# A nanobody against a bacterial CENP-V/GFA domain protein

The site on this bacterial CENP-V/GFA domain-containing protein mixes aromatic and aliphatic side chains with charged loops and exposed backbone. A binder has to cover the greasy surface without stranding polar groups that would otherwise bond to water. All structures and binding changes here come from a computational model scoring predicted interfaces, and none is measured.

Target: MSEHMVTCLCKKVEFSFELEKKEFAACHCKMCRNWGGGPLMSILNTSNVSFVKDSSIKRYNSSNWAERGFCSECGTHLFYKFKGKELYHIPLGLLASDEGFKFDIQFFIDKSSDLYSFKEETKCLTEKEIFEMFS

Starting nanobody: QVQLVEYGGGSVQAGGYLRLSCVASGSTSRIFGMGWYRQAPGKERELVASISIYGITKYADSVKGRFTISRDNAKNTVYLQMNSLKPEDTAVYYCAASTRFFGPPDYWGQGTQVTVSS

Folding the sequences together gives this model.
């Protein structure tokens, strides 16, 4: 179990979280690519998210199941969160150090751009595999 | 921990209907999908219907057009409306839940008997 403290670019947002494994994922869905200009690379298995400075956090209701948080002052993307759940996907890039993290899995691989690919071999899931779940 | 309790099982004549409900309790904020499986004597447990956090439903071919899954997120409850019941639908029906936003269920209810007589 490791604890991490992160801030936005302007330092007006500050929050902490815990994780047991140093793993991250890439989401290739069209919304993630639209939001950040590329795949959303995030830490999925976060817990005990605690906001220390939160006055400039703005939340966008991006789908029926999720919202996306960002700093209203500097635009830094802070999280993707399932509504009504205690699960935040936190951008890997917010960490001061990503030492020891492993690239674990790619989501929505069937929606990825043809312009690039990651050299790492990972498990990949399609849109159908994610949305249908019980298969 | 998540606990699932099924309600609404019973006996009915062929052509009838039943409505099952499954109430989740405990760490329900961790639930991303719920569904119904069934197991007849001597057979393997099979998926009947599921509904994901994304609102996507899935049905076994044998129940399409007759069964409808729905949910009430405020009550942490999933329902299975079973119409035009057949003797072949006789089984123990299990509620199931997944605590990941993808993949198979990891929590199960104790089951409720559904018996359809001809």
């Amino acid at each position: 179990m490791s604890e991490h403290m992160v801030t936005c670019l302007c330092k007006k947002v500050e929050f902490s979280f815990e994780l047991e494994k140093k793993e991250f994922a890439a989401c290739h869905c069209k919304m993630c690519r639209n939001w950040g200009g590329g795949p959303l690379m995030s830490i999925l298995n976060t817990s005990n998210v605690s906001f220390v400075k939160d006055s400039s956090i703005k939340r966008y209701n991006s789908s029926n199941w999720a919202e996306r948080g960002f700093c209203s002052e500097c635009g830094t993307h802070l999280f993707y969160k399932f509504k009504g759940k205690e699960l935040y996907h936190i951008p890997l890039g917010l960490l001061a150090s990503d030492e020891g993290f492993k690239f674990d899995i790619q989501f929505f691989i069937d929606k990825s751009s043809d312009l690039y690919s990651f050299k790492e071999e990972t498990k990949c899931l399609t849109e159908k595999e994610i949305f249908e779940m019980f298969s | 921990q998540v606990q699932l309790v099924e309600y609404g099982g019973g006996s009915v004549q062929a052509g009838g209907y039943l409505r099952l409900s499954c109430v989740a309790s405990g760490s329900t904020s961790r639930i991303f999908g719920m569904g119904w499986y069934r197991q007849a004597p001597g057979k393997e447990r099979e998926l009947v219907a599921s509904i994901s956090i994304y609102g996507i439903t899935k049905y076994a071919d044998s129940v399409k057009g007759r069964f409808t899954i729905s949910r009430d997120n405020a009550k942490n409850t999933v329902y299975l409306q079973m119409n035009s019941l057949k003797p072949e639908d006789t089984a123990v029906y299990y509620c199931a839940a997944s605590t990941r936003f993808f993949g198979p269920p990891d929590y199960w209810g104790q089951g409720t008997q559904v018996t359809v007589s001809s």

Numbering runs sequentially along each chain, without an antibody scheme. Changes are always in the binder, and each mutant is compared with the parent, the best design so far.

At the start, the binder's CDR1 and CDR2 lie against target Phe82 and Lys85, CDR2 also follows the target's 130–132 helix, and CDR3 covers target Leu44 and Phe107. Framework, CDR2 and CDR3 residues surround target Phe134.

## The surface around target Phe82

With Phe32Tyr/Phe101Met, the complex is predicted to be more tightly bound. In CDR1, Tyr32 keeps the old ring's contacts with target Phe82 and Leu87, trades Lys85 for Met133, and hydrogen-bonds to His89. In CDR3, Met101 retains target Leu44 and Phe107 but gives up Phe82 and His89. Binder residues 28–30 also gain hydrogen bonds to the target's loops. The hydroxyl plausibly suits a histidine amid hydrophobic neighbors, though the two changes cannot be separated. This mutant becomes the parent.

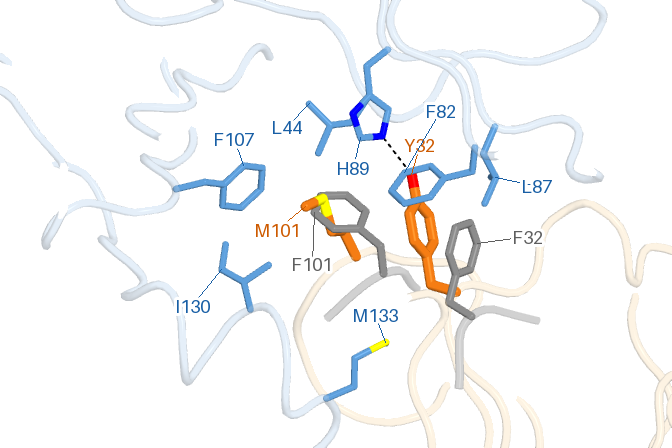
Phe32Tyr and Phe101Met near target Leu44, Phe82, His89 and Phe107, with old side chains gray, new ones orange and target residues blue. In every panel, a dashed line is a polar contact in that particular model; the discussion ignores those that don't recur across predictions.

For Arg30Lys/Ile53Ser, predicted affinity falls sharply. The parent's Arg30, in CDR1, hydrogen-bonds to the backbone of target Thr46 and Glu86, whereas Lys30 only grazes Ser47 and Leu87. Lysine keeps the charge but lacks arginine's broad array of donors. Ser53 in CDR2 still meets target Phe82 and Lys85, with less nonpolar surface than isoleucine. Binder Thr28, Ser50 and Ser52 lose hydrogen bonds too, and the parent stays.

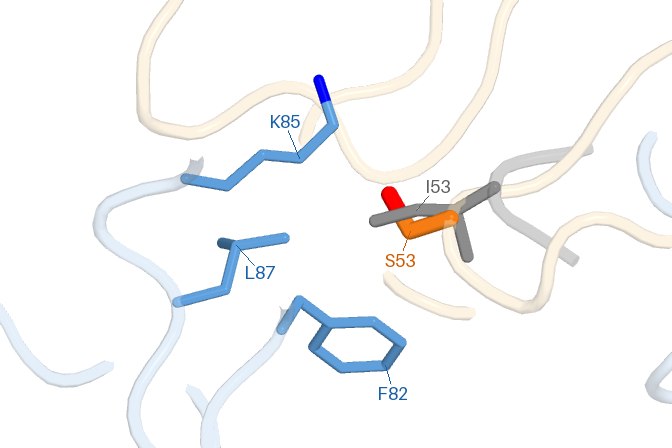
Ile53Ser beside target Phe82, Lys85 and Leu87.

In silico, Tyr54Val/Pro105Trp should greatly lower affinity. Tyr54 in CDR2 spans target Trp65, Phe82, Ile130 and Phe131, but valine reaches only Trp65. Pro105 in CDR3 rests against target Phe134, while tryptophan finds no stable partner. The pose shifts, and framework Tyr37 and Leu47 leave Phe134. Either the lost ring or the bulky replacement for proline could be responsible, and neither is kept.

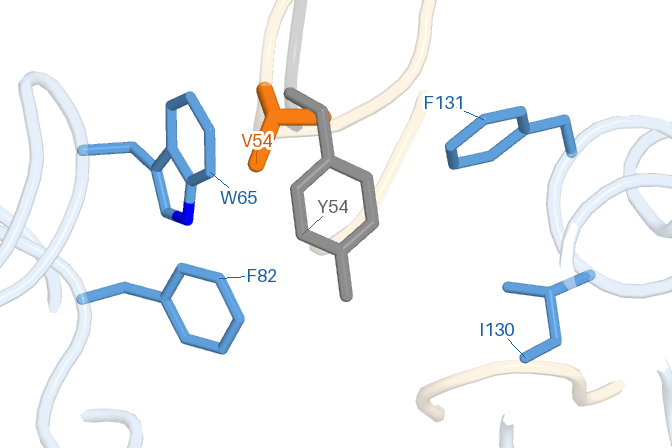
Tyr54Val among target Trp65, Phe82, Ile130 and Phe131.

## Target Phe134 and the Lys85–Glu86 loop

After Ser29Gln/Ser98Trp, the binder is predicted to hold the target more loosely. Gln29 in CDR1 preserves serine's backbone-to-backbone bond with target Glu86. Trp98 in CDR3 touches target Phe134 as serine did, but binder Tyr37 and Leu47 lose that ring, and Ser50 loses its bond to the target Met133 backbone. Despite some new contacts elsewhere, the indole may crowd the space around Phe134. The parent is unchanged.

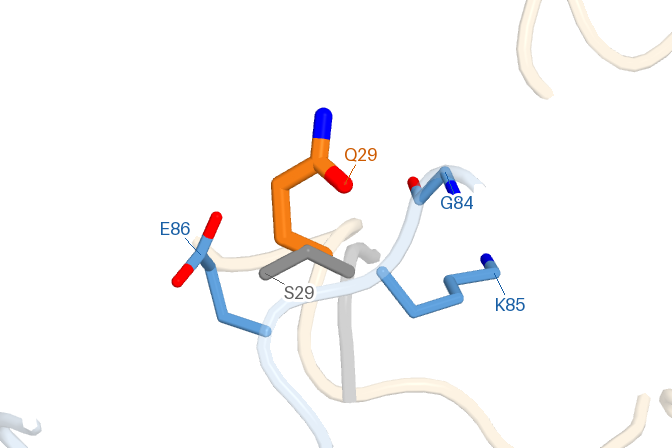
Ser29Gln next to target Gly84, Lys85 and Glu86.

With Ser98Ile alone, the modelled complex seems more tightly bound. Position 98 still meets target Phe134, now with a medium-sized hydrocarbon that probably suits the ring better than a hydroxyl. Binder Tyr54 gains target Met133, and Ile56 and Lys58 gain Glu132, although the bond from Ser50 to the Met133 backbone disappears. Ile98 is carried forward.

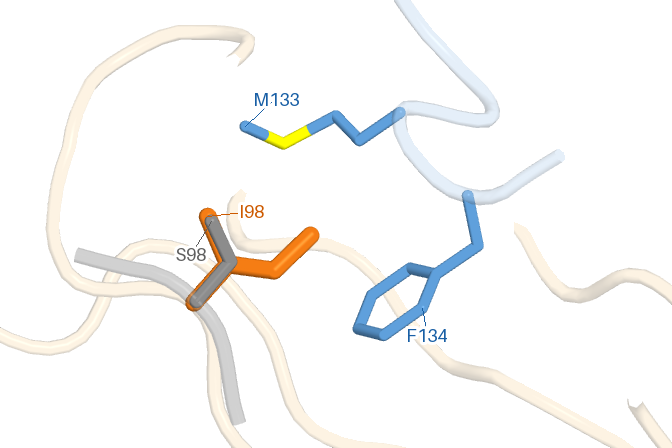
Ser98Ile beside target Met133 and Phe134.

Arg30Ser/Tyr32Phe sends predicted affinity far down. Ser30 merely brushes target Lys85 and loses arginine's bonds to the Thr46 and Glu86 backbone. Phe32 stays against target Leu87 and Met133 but loses Phe82 and cannot bond to His89. Binder Thr28 and Ser29 also lose their original backbone bonds, although Ser29 finds one to target Lys85. CDR1 appears to lose much of its polar anchoring, and the mutant is dropped.

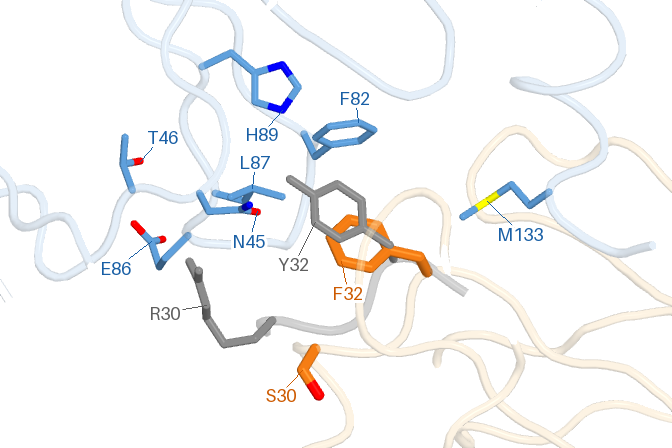
Arg30Ser and Tyr32Phe near target Thr46, Phe82, Glu86 and His89.

In silico, Ser29Asp should leave affinity about the same. Aspartate puts a negative charge close to target Glu86, yet the backbone bond and packing with that residue survive. Serine, glutamine and aspartate all make this bond, which suggests that the position works mainly through its main chain. The parent keeps serine.

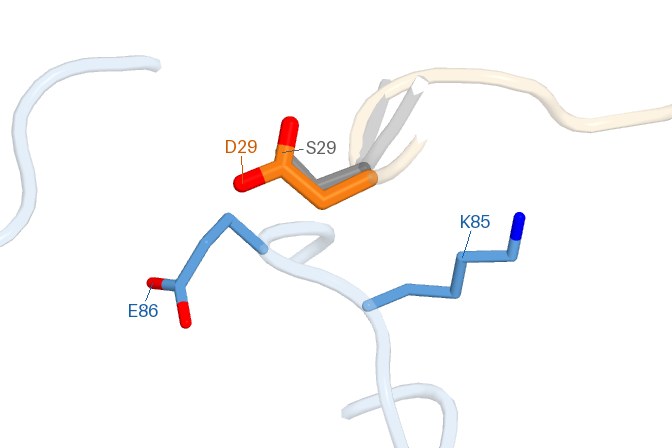
Ser29Asp beside target Lys85 and Glu86.

## The target's C-terminal helix and its neighbors

After Met34Ile/Lys58Tyr, the binder is expected to bind more loosely. Position 34 in CDR1 hardly reaches target Phe134 with either side chain. Lys58 in CDR2 forms a salt bridge with target Glu132 and bonds to the Phe134 backbone, whereas tyrosine holds no lasting contact. Binder Ser52 and Ile56 also lose interactions with the helix. The missing positive charge is the likelier cause, and the parent stands.

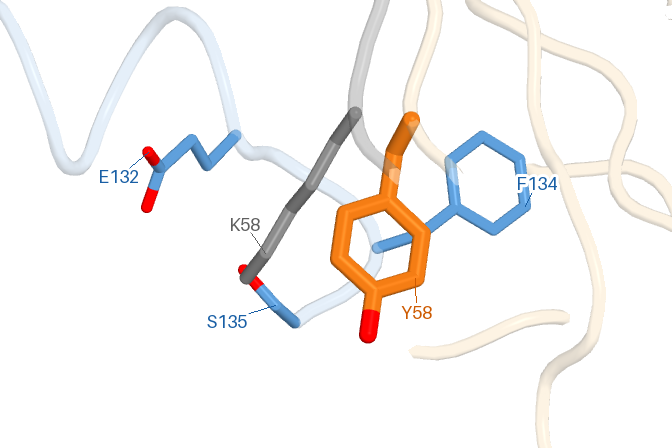
Lys58Tyr near target Glu132, Phe134 and Ser135.

With Tyr54Asp/Ile98Leu, the complex is predicted to be much more loosely bound. The model cannot place this mutant reliably, so its contacts are unknown. In the parent, Tyr54 lies among target Trp65, Phe82, Ile130, Phe131 and Met133, where a carboxylate would probably be costly to strip of water. Leucine at 98, facing target Phe134, is chemically the milder change. Neither is adopted.

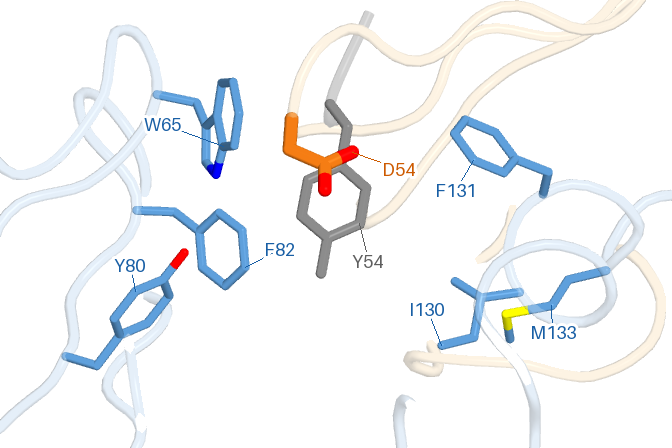
Tyr54Asp with target Trp65, Tyr80, Phe82, Ile130, Phe131 and Met133.

## Around target His89 and Met133

For Tyr32Trp/Phe102Val, computed affinity drops steeply. Trp32 keeps tyrosine's hydrophobic partners and touches target His89, but the hydrogen bond is gone. In CDR3, Phe102 covers target Phe107, Leu125 and Ile130, while valine retains only Leu125. Binder Met101 also leaves target Leu44. Both the lost bond and the altered CDR3 packing may contribute, and the parent remains.

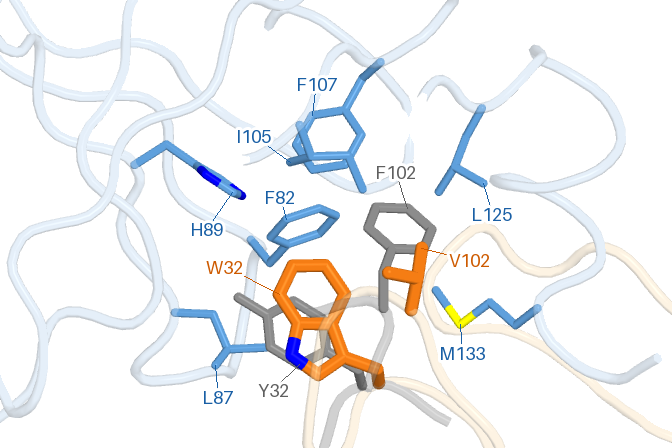
Tyr32Trp and Phe102Val near target Phe82, His89, Phe107 and Leu125.

In silico, Tyr32Gln/Gly35Asp should weaken binding greatly, and no dependable binding mode emerges. Glutamine can hydrogen-bond but has no ring to lay against target Phe82, Leu87 and Met133. Gly35 in CDR1 sits just within reach of target Phe134, so aspartate may force bulk and charge toward that ring. The mutant is set aside.

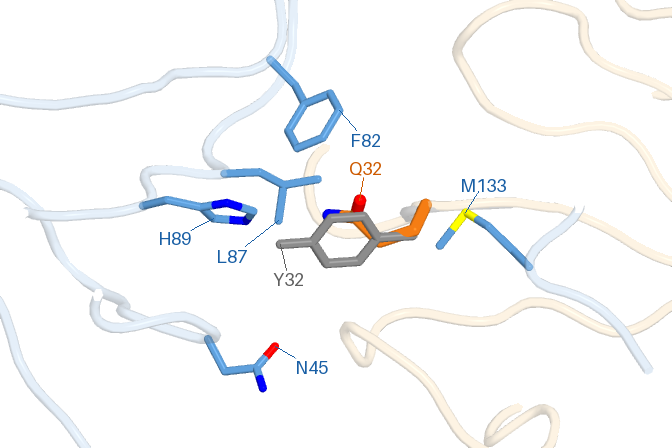
Tyr32Gln, laid onto the parent's pose, near target Phe82, Leu87, His89 and Met133.

After Tyr32Phe/Ile98Val, the binder is predicted to bind far more loosely. Phe32 preserves contact with target Phe82, Leu87 and Met133 but forfeits the His89 bond. Val98 still touches target Phe134, with a smaller side chain. Binder Ile31 loses its backbone bond to target Lys85, Ile56 leaves Glu132, and Arg100 loses a salt bridge with Glu20. These small trims seem to disturb a wide area, and neither is kept.

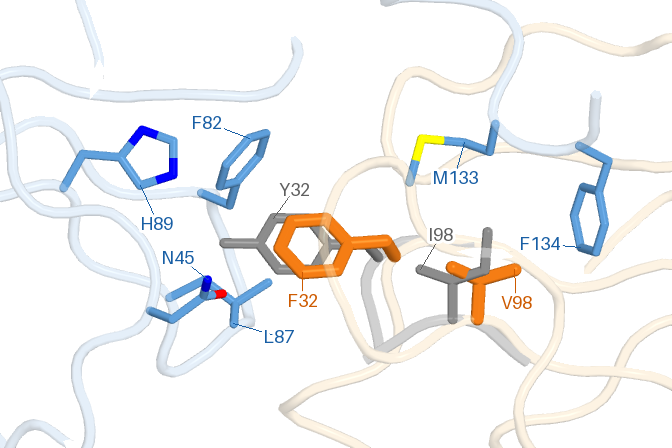
Tyr32Phe and Ile98Val near target Phe82, His89, Met133 and Phe134.

With Ile51Glu/Ile98Leu, the modelled complex seems about as tightly bound. Position 51 in CDR2 makes only glancing contact with target Phe134, before and after. Leu98 keeps Phe134 and adds Met133, while binder Arg100 and Met101 lose polar links to target Glu20 and Asn45. Leucine therefore looks tolerable, which points to Asp54 as the main problem in Tyr54Asp/Ile98Leu. The parent is retained.

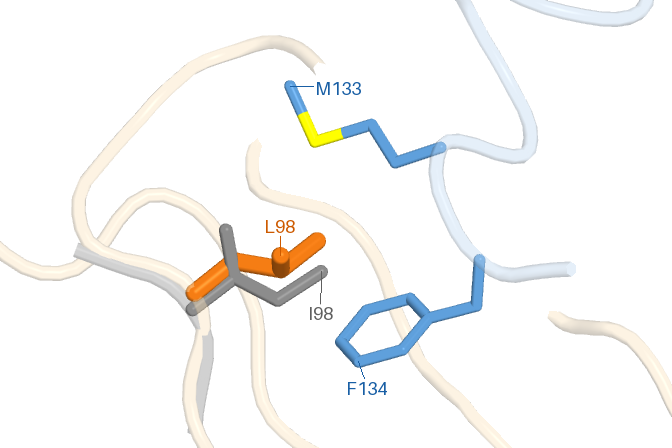
Ile98Leu against target Met133 and Phe134.

## The flanks of the site

Ser50Arg/Arg100Tyr takes predicted affinity sharply down, leaving no trustworthy placement on the target. The parent's small Ser50, in CDR2, lies against target Phe134, where arginine may not fit. Arg100 in CDR3 touches target Asn45 and forms the Glu20 salt bridge, which tyrosine cannot make. Either change could matter, and both are discarded.

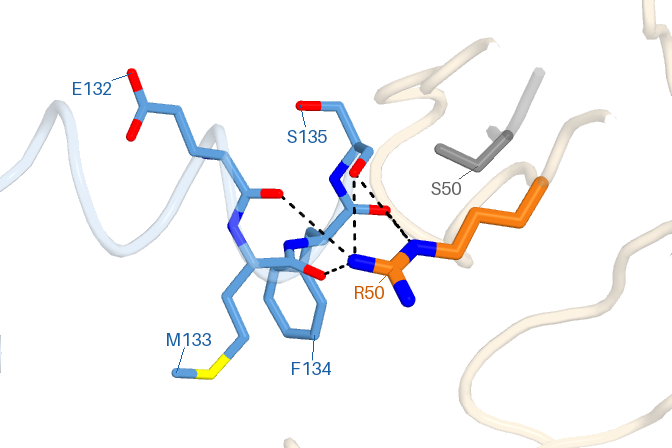
Ser50Arg near target Glu132, Met133, Phe134 and Ser135.

In silico, Thr28Ile/Phe102Gly should raise affinity. Ile28 in CDR1 keeps threonine's backbone bond to target Lys85. Gly102 gives up the ring's contacts with target Phe107, Leu125 and Ile130 and makes a backbone hydrogen bond to Lys123. Binder Met101 picks up target Ile130 while losing Asn45 and His89, and Tyr37 bonds to the Ser135 backbone. Glycine may let CDR3 settle in a way that valine does not, but the contacts do not fully explain the gain, and Ile28 may contribute. This mutant becomes the parent.

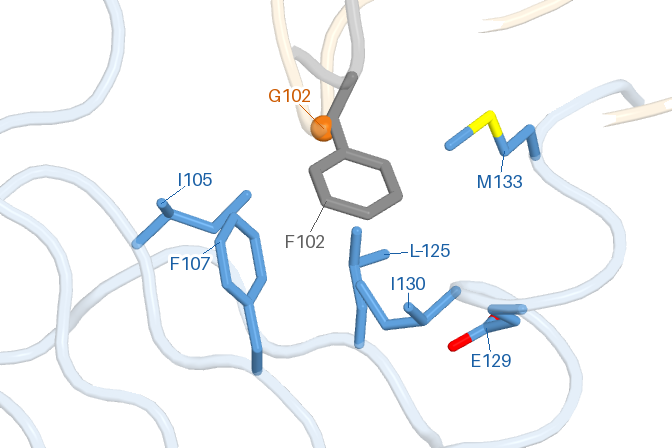
Phe102Gly near target Ile105, Phe107, Leu125 and Ile130.

## What the target asks of a binder

The best design is Thr28Ile/Phe32Tyr/Ser98Ile/Phe101Met/Phe102Gly. Its interface is modelled with confidence, and it is predicted to bind far better than the starting nanobody.

Final nanobody: QVQLVEYGGGSVQAGGYLRLSCVASGSISRIYGMGWYRQAPGKERELVASISIYGITKYADSVKGRFTISRDNAKNTVYLQMNSLKPEDTAVYYCAAITRMGGPPDYWGQGTQVTVSS

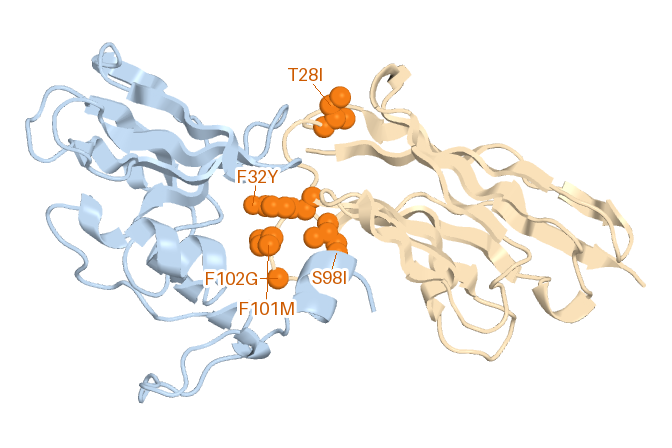
The final complex, with the target pale blue, the binder pale orange and side chains that differ from the start as orange spheres.

The predictions favor hydrophobic cover held in place by specific polar bonds, though only Ser98Ile and Ser29Asp are tested singly. At the center, they favor binder Tyr32, with its ring against target Phe82 and its hydroxyl at His89, and a large aromatic at 54 for the Trp65–Phe131 patch. Target Phe134 suits isoleucine or leucine at binder position 98, with small Gly35, Ser50 and Pro105 nearby. In CDR3, Met101 covers target Leu44 and Phe107, and position 102 can do without a ring.

Around the edge, the favored designs keep binder Arg30 for the target's loop backbone, Lys58 for Glu132 and Arg100 for Glu20, along with CDR1's backbone bonds to Lys85 and Glu86. Binder positions 29 and 51 appear more permissive. The predictions argue against crowding target Phe134, putting a carboxylate into the aromatic patch, or removing the binder's Tyr32 hydroxyl or its anchoring basic side chains.